# Fitting a nanobody to the RRM domain of ESRP2

An exposed stretch of β-sheet poses a mixed chemical problem: its backbone offers hydrogen bonds with strict geometry, while greasy and polar side chains sit close together around it. This site on the RRM domain of human epithelial splicing regulatory protein 2 (ESRP2) combined methionine, valine, leucine and phenylalanine with histidines and polar loops. The binder was a nanobody (VHH). All structures and binding outcomes here were computed predictions, not measurements.

Target sequence: DCVRLRGLPYTATIEDILSFLGEAAADIRPHGVHMVLNQQGRPSGDAFIQMTSAERALAAAQRCHKKVMKERYVEVVPCST

Starting nanobody: QVQLVETGGGLVQPGGSLRLSCTASGFTFGDYSMNWVRQAPGKGLEWLSSISDDGGTTTYADSVKGRFTISRDNAKNTLYLQMNSLQPDDTAVYFCARGESYENGIILEYWGQGTQVTVSS

Structure prediction before any mutation:
């Protein structure tokens, strides 16, 4: 029921992620934005987005995969939790 | 429903101090390690500090070590960050977070809305 975002700009905020997802952001579960930090405590470029269903996760990936955020292409792929 | 609410932010002069609080509900607070992270304008998230479930182990990022102190009161479901010797570079939104280890790093599963700290003359 999730998608994995890869290639996020290291300056991406939660709001940037929601804006990037657009209409798909309405399908995110409560507390569904999970940011990933590396060993130095800095952004890894990954995030996991918990969606309300596998169908919504697939739709989000299809709509958003390789769209641009802050001059970077962001990969959006379905994942399992 | 898990909820984390940060308070205690505000405007402070360089060299000043603030104490942030985070009130947790919707889970057994004392079973989880907790973290403070921040995001400065135009910058990415920065992990600051972690504290173990019982409070016995604390860790800090080099950027705040010696100036910030994490603590918790499990009876009150509250996490704290004492911030001393604040400088303009500490200006950010500060979040408390519950996270888990992931791929040699940490995944932040739950966090609050954040509280703004502004350090300015």

Numbering runs sequentially along each chain and follows no antibody scheme. Initially, the binder's CDR3 loop lay along the target strand spanning Val33 to Leu37, with framework residues adding contacts around it. Each variant was made from the running best and compared with it, and every change was in the binder.

## CDR3 at the target's loop and strand

The first change was p.Asn104Asp, at a residue that rested against target Gln39. The sequence containing it was predicted to bind more tightly and became the running best. Asp104 touched the same loop residue, so the contacts did not explain the gain.

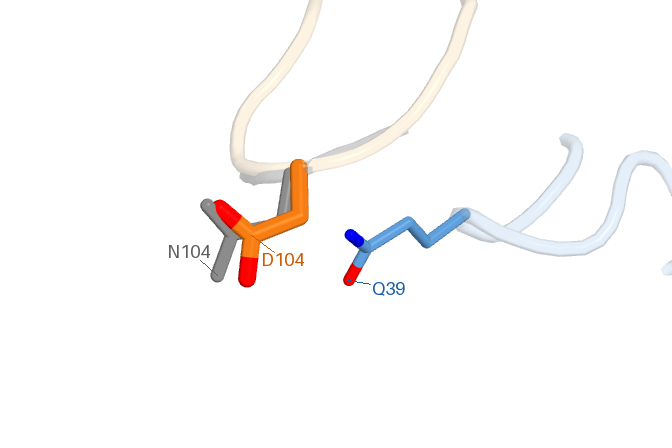
The p.Asn104Asp change beside target Gln39, with the old side chain gray, the new one orange and the target residue blue. Each close-up shows one of several predicted models, with close polar atoms joined by dashes; the text counts only contacts that most of the models share.

Next, p.Asp104Ile put a branched hydrocarbon in place of the aspartate touching target Gln39. For predicted binding this was detrimental, and Asp104 stayed. The variant could not be placed reliably on the target. One possibility is that CDR3 turned here, in a shape poorly suited to a β-branched residue.

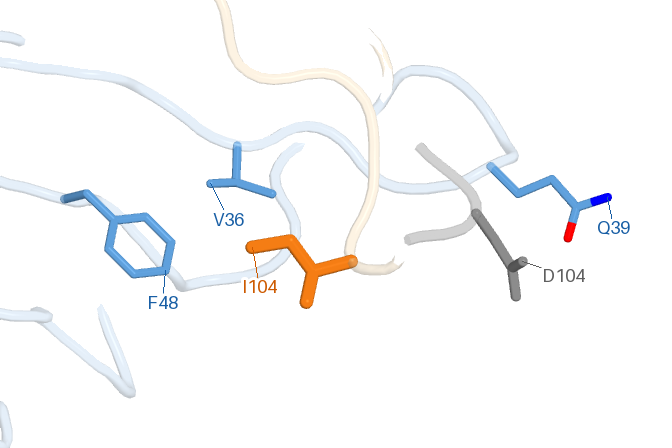
The p.Asp104Ile variant overlaid on the earlier pose, with target Val36, Gln39 and Phe48.

In p.Asp54Ser/p.Ser101Pro/p.Glu109Arg, only Glu109 had a steady partner beforehand, target His34. The model suggested higher affinity than before, and all three changes were carried forward. Arg109 lay against His34 and added a hydrogen bond to it, while Ser54 in CDR2 and Pro101 in CDR3 made no lasting target contact. The new bond may have helped, or proline may have stiffened the loop, but the credit could not be divided.

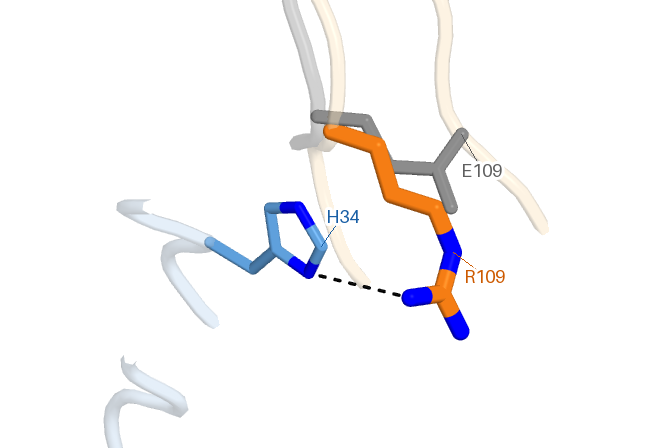
The p.Glu109Arg change next to target His34.

## CDR3 side chains across the sheet and its rim

The change p.Tyr110Met replaced a ring that leaned on target His31. Due to this change, the modelled interaction was severely undermined, and Tyr110 was kept. No dependable pose emerged. A flexible thioether probably could not reproduce the broad, flat surface that tyrosine offered the histidine.

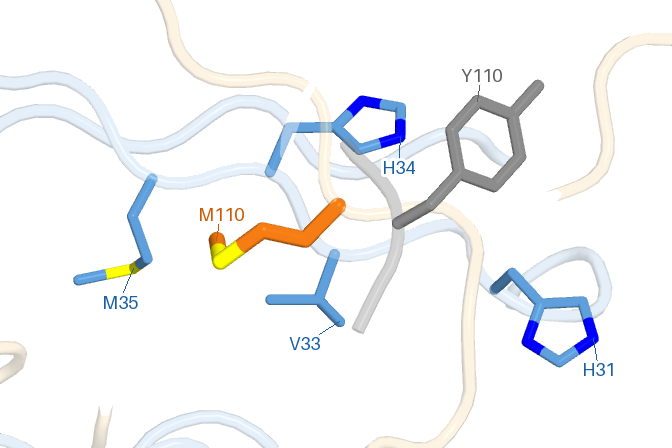
The p.Tyr110Met change with target His31, Val33, His34 and Met35.

Binder Ile106 shared a backbone hydrogen bond with target Leu37 and also nestled against it. The sequence containing p.Ile106His was predicted to bind far more loosely and was dropped. Its placement was uncertain, but a polar imidazole was plausibly a poor neighbor for leucine, and histidine favors an extended strand less than isoleucine does.

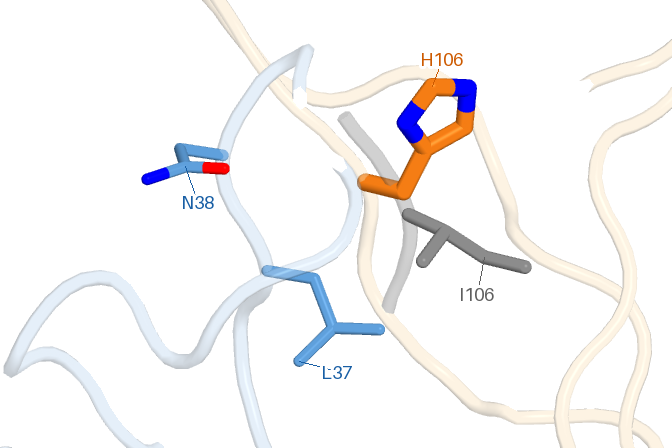
The p.Ile106His change near target Leu37 and Asn38.

With p.Tyr102Arg, a charged side chain replaced the ring covering target Val36 and Phe48. This was strongly detrimental to computed binding, so Tyr102 remained. There was no trustworthy pose to inspect. Arginine probably suited that hydrophobic patch poorly, and nearby target Arg4 may have repelled it.

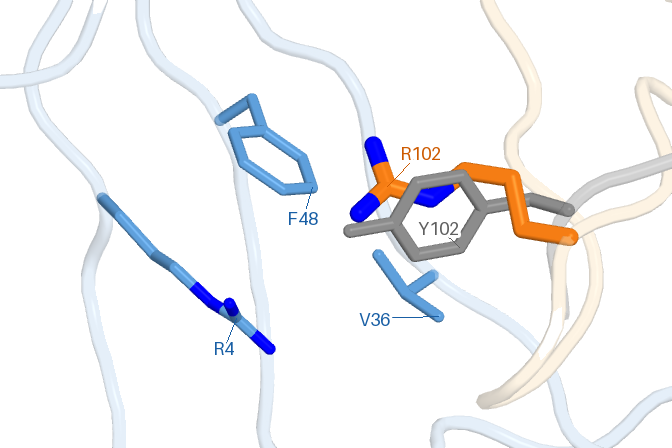
The p.Tyr102Arg change with target Arg4, Val36 and Phe48.

## The base and bend of CDR3

The change p.Gly99Ala added a methyl group to a residue with no stable target contact. The model put affinity higher than before, and this variant became the running best. Ala99 made no steady contact either. Elsewhere, binder Gln39 gained a hydrogen bond to the backbone of target Ala12, and binder Trp111 gained one to the backbone of target Val33, while Arg109 lost its earlier hydrogen bond to target His34. Alanine may have restrained the base of CDR3 and helped seat the framework.

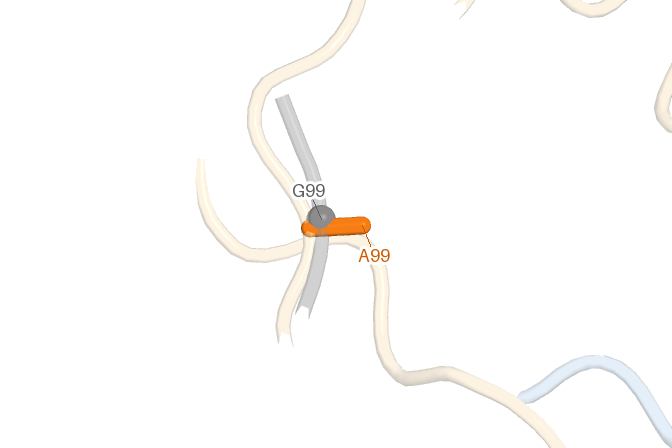
The p.Gly99Ala change, with no target residue close enough to draw.

Then p.Asp104Gly removed the side chain that met target Gln39. The predicted interaction was essentially undisturbed, and the running best kept Asp104. Glycine only grazed that glutamine, suggesting that the contact mattered little. Aspartate and glycine both fit readily into turns, which might explain their similar performance.

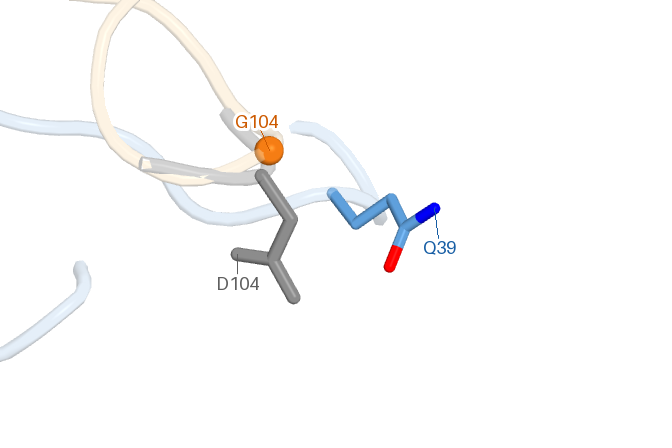
The p.Asp104Gly change beside target Gln39.

## Around target Val36 and Leu37

The variant p.Tyr102Trp/p.Ile106Tyr/p.Leu108Tyr enlarged the ring over target Val36 and Phe48 and replaced two aliphatic residues touching target Leu37. This sequence was expected to bind more loosely and was set aside. Trp102 and Tyr108 preserved their predecessors' contacts, whereas Tyr106 kept only its backbone bond. Arg109 regained a hydrogen bond to target His34, but binder Glu46 lost its packing and salt bridge with target Arg42, and Trp111 lost its bond to target Val33. The combined bulk may have shifted the framework.

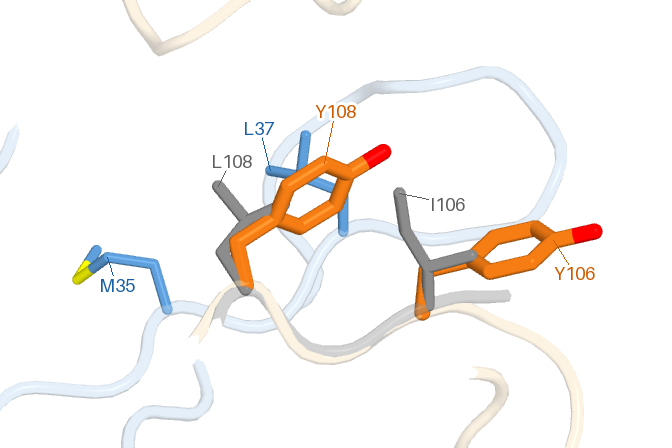
The p.Ile106Tyr/p.Leu108Tyr changes with target Met35 and Leu37.

Binder Gly105 only brushed target Leu37, Asn38 and Gln39. For predicted binding, p.Gly105Ala was highly detrimental, and glycine stayed. No reliable bound arrangement was found. So large an effect from one methyl group suggested either very little room or a backbone conformation that only glycine adopts easily.

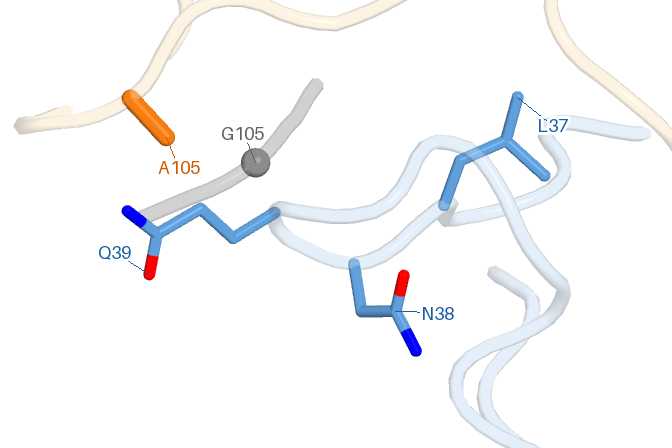
The p.Gly105Ala variant overlaid on the earlier pose, with target Leu37, Asn38 and Gln39.

The change p.Ile106Met put an unbranched side chain where isoleucine contacted target Leu37. The model left affinity about where it was, and Ile106 was retained. Methionine preserved both the backbone bond and the packing against Leu37. Set beside the histidine result, this suggested that nonpolar contact mattered more than exact shape.

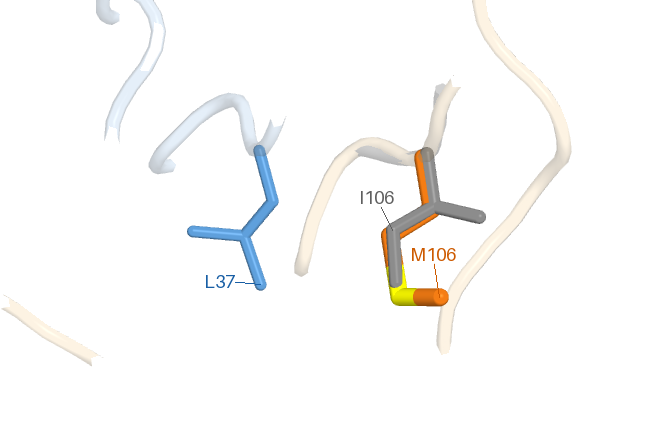
The p.Ile106Met change against target Leu37.

With p.Gly105Asp, a carboxylate appeared where glycine had skimmed target Leu37 through Gln39. The computed interaction was greatly undermined, and the change was discarded. Asp105 pressed against target Val36, Leu37 and Asn38, but binder Ile107 lost contact with Val36. The added side chain probably distorted the bend or crowded out more useful packing.

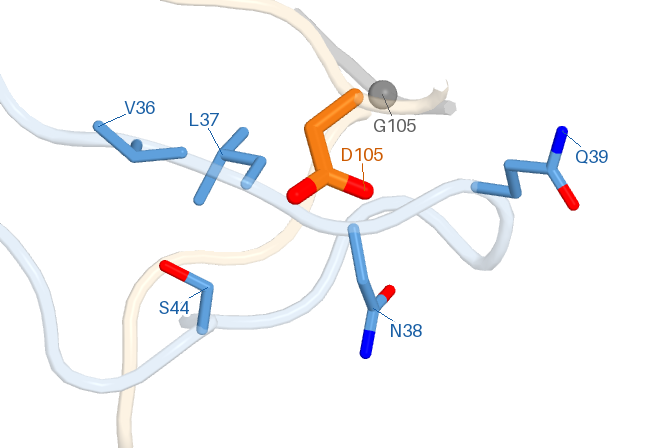
The p.Gly105Asp change among target Val36, Leu37, Asn38, Gln39 and Ser44.

## From target His34 to the Gln39 loop

Binder Arg109 lay against target His34 and made a backbone hydrogen bond with it; p.Arg109Asp reversed its charge. The resulting sequence was predicted to bind much more loosely, so arginine stayed. Asp109 retained both contacts, although binder Gln39 lost its bond to target Ala12. The local contacts did not explain the drop, which may have reflected charge or aspartate's low preference for strands.

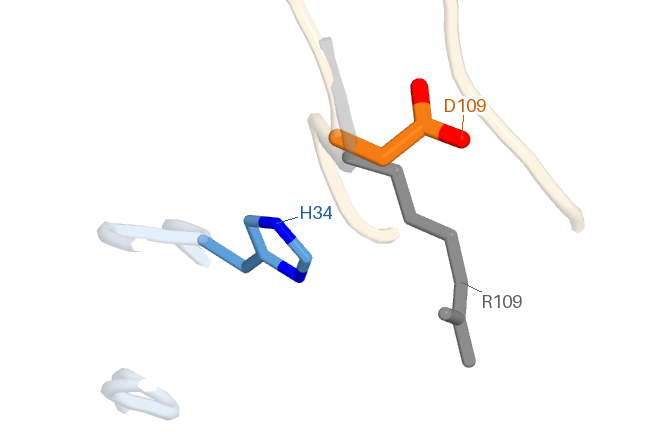
The p.Arg109Asp change beside target His34.

The variant p.Gly105Arg/p.Ile106Phe/p.Arg109Thr altered the glycine beside the target loop, the isoleucine on target Leu37 and the arginine on target His34. Together these were very detrimental to modelled binding, and none was kept. Arg105 contacted target Val36 and Asn38 and formed a salt bridge with target Asp46, but approached the like charge of target Arg4. Asp104 gained a backbone hydrogen bond to target Gln39.

Meanwhile, Phe106 and Thr109 kept their backbone bonds without the accompanying packing, and binder Tyr102 and Ile107 both lost target Val36. The new polar contacts apparently could not make up for those losses.

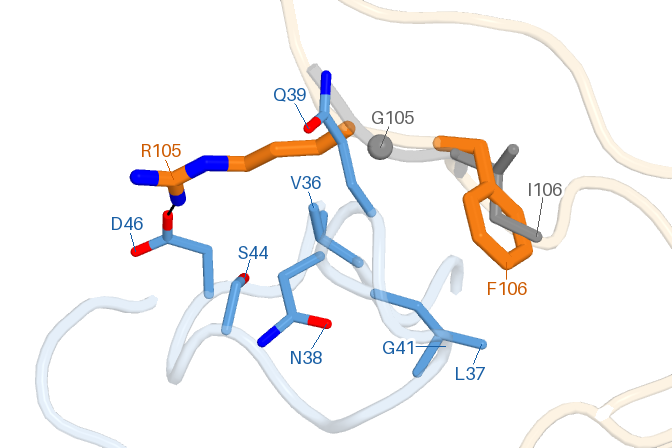
The p.Gly105Arg/p.Ile106Phe changes with target residues including Val36, Leu37, Asn38 and Asp46.

Next, p.Asp104Phe placed an aromatic ring at the position touching target Gln39. The model suggested lower affinity than before, leaving the running best unchanged. Phe104 made only glancing contact with target Asn38 and Gln39, though Arg109 gained a hydrogen bond to target His34. As with isoleucine, a hydrophobic group seemed to gain little beside this polar loop.

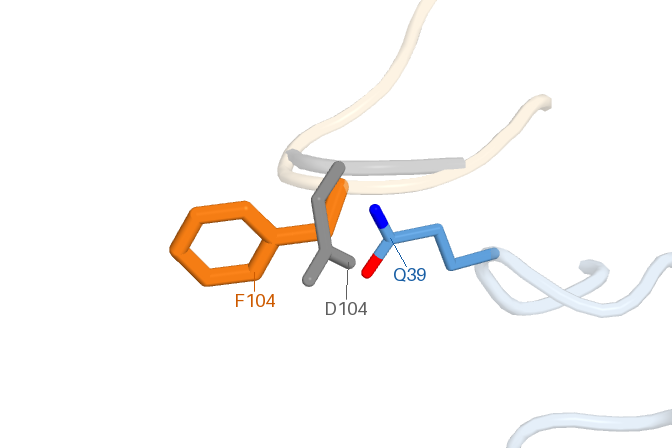
The p.Asp104Phe change near target Gln39.

## The sheet face and the paired strand

The change p.Ile107Tyr enlarged a residue seated among target His34, Val36 and Phe48. It sharply undermined the predicted interaction, and Ile107 stayed. Tyrosine reached the same residues, but neighboring Ile106 no longer rested on target Leu37. The larger ring may have pushed the binder's strand out of its close fit.

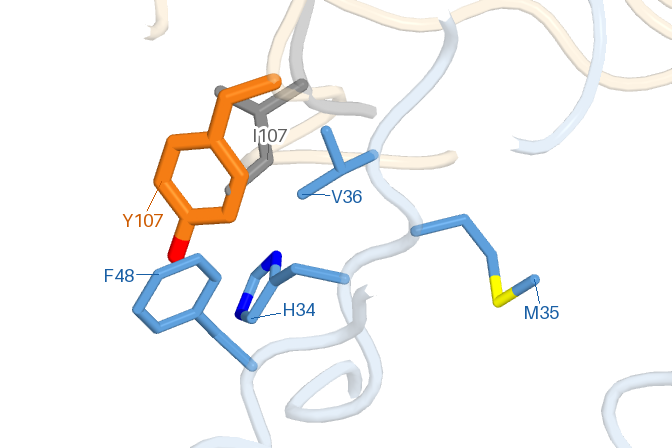
The p.Ile107Tyr change with target His34, Met35, Val36 and Phe48.

In p.Tyr102Met/p.Ile106Met/p.Leu108Gly, the original tyrosine had covered target Val36 and Phe48, while the other two had touched target Leu37. This sequence was computed to bind far more loosely and was not kept. Its pose was unresolved. Since p.Ile106Met alone had been neutral, losing the ring at 102, the side chain at 108, or both was the likelier cause.

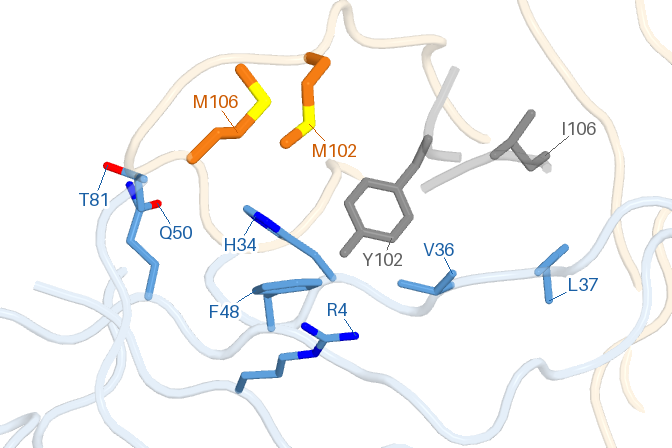
The p.Tyr102Met/p.Ile106Met changes overlaid on the earlier pose, with target residues including Val36, Leu37 and Phe48.

The variant p.Ile106Gln/p.Leu108Glu/p.Arg109Lys changed residues that made backbone hydrogen bonds with target Leu37, Met35 and His34, respectively. For expected binding, the combination was severely detrimental, and the running best stood. The model settled on no convincing complex. Polar groups beside Leu37 would probably be costly to strip of water, although no single change could be blamed.

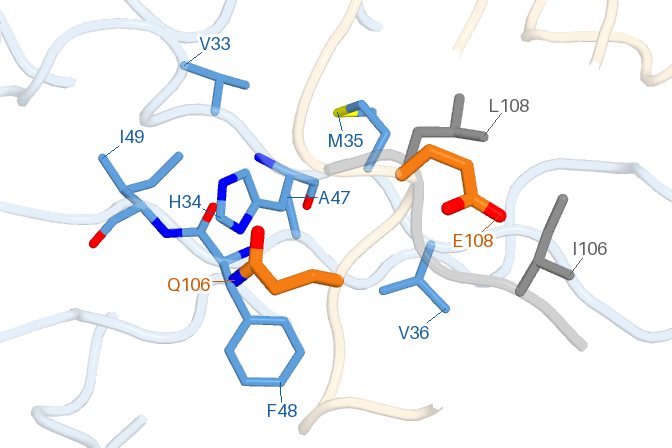
The p.Ile106Gln/p.Leu108Glu changes overlaid on the earlier pose, with target residues including His34, Met35, Val36 and Phe48.

With p.Gly105Ser/p.Leu108Phe/p.Arg109Asn, the changes fell on the glycine skirting the target loop, the leucine paired with target Met35 and the arginine against target His34. The model put affinity far lower than before, and the variant was dropped. Its contacts could not be read with confidence. Losing Gly105 may have been enough, given the alanine and aspartate results, but the other changes could have contributed.

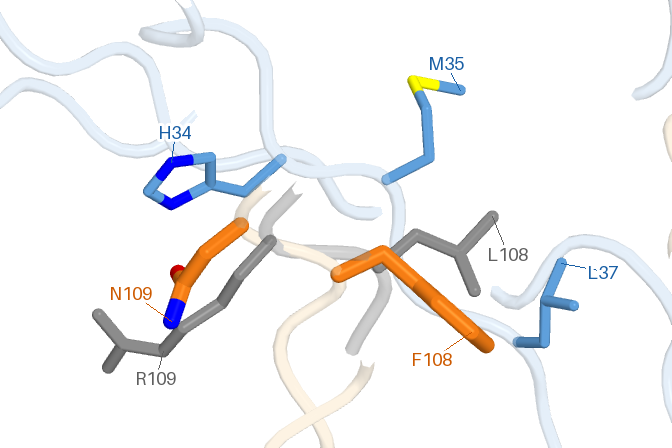
The p.Leu108Phe/p.Arg109Asn changes with target His34, Met35 and Leu37.

## The whole interface

The overall best design carried p.Asp54Ser/p.Gly99Ala/p.Ser101Pro/p.Asn104Asp/p.Glu109Arg. It was predicted to bind far better than the starting nanobody, with a confidently modelled interface.

Final sequence: QVQLVETGGGLVQPGGSLRLSCTASGFTFGDYSMNWVRQAPGKGLEWLSSISDSGGTTTYADSVKGRFTISRDNAKNTLYLQMNSLQPDDTAVYFCARAEPYEDGIILRYWGQGTQVTVSS

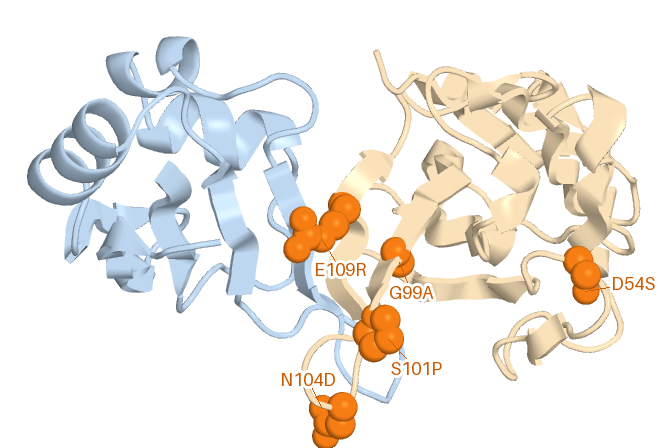
The final complex, with the target pale blue, the binder pale orange and side chains that differ from the start as orange spheres.

The predictions favored a binder that paired its backbone with the target's strand, joining positions 106 and 108 to target Leu37 and Met35. Nonpolar, nonaromatic side chains did best there: isoleucine or methionine at 106, and leucine at 108, although 108 was never changed alone. Tyr102 and the compact Ile107 covered target Val36 and Phe48, Tyr110 offered a ring to target His31, and arginine at 109 was strongly preferred over aspartate beside target His34.

The framework supported this core. Binder Leu45 and Trp111 lay against target Met35, binder Val2, Gln39 and Trp47 made hydrogen bonds with target His31, Ala12 and Gly41, respectively, and binder Glu46 paired with target Arg42.

For the residues that probably shaped CDR3, the predictions favored alanine at 99, aspartate or glycine at 104, and glycine at 105. They disfavored large hydrophobic groups at 104, every side chain tried at 105, a bulky ring at 107, and polar or charged replacements over the hydrophobic patch. Variants that gained contacts while giving up packing on target Val36 or Leu37 were predicted to bind more weakly.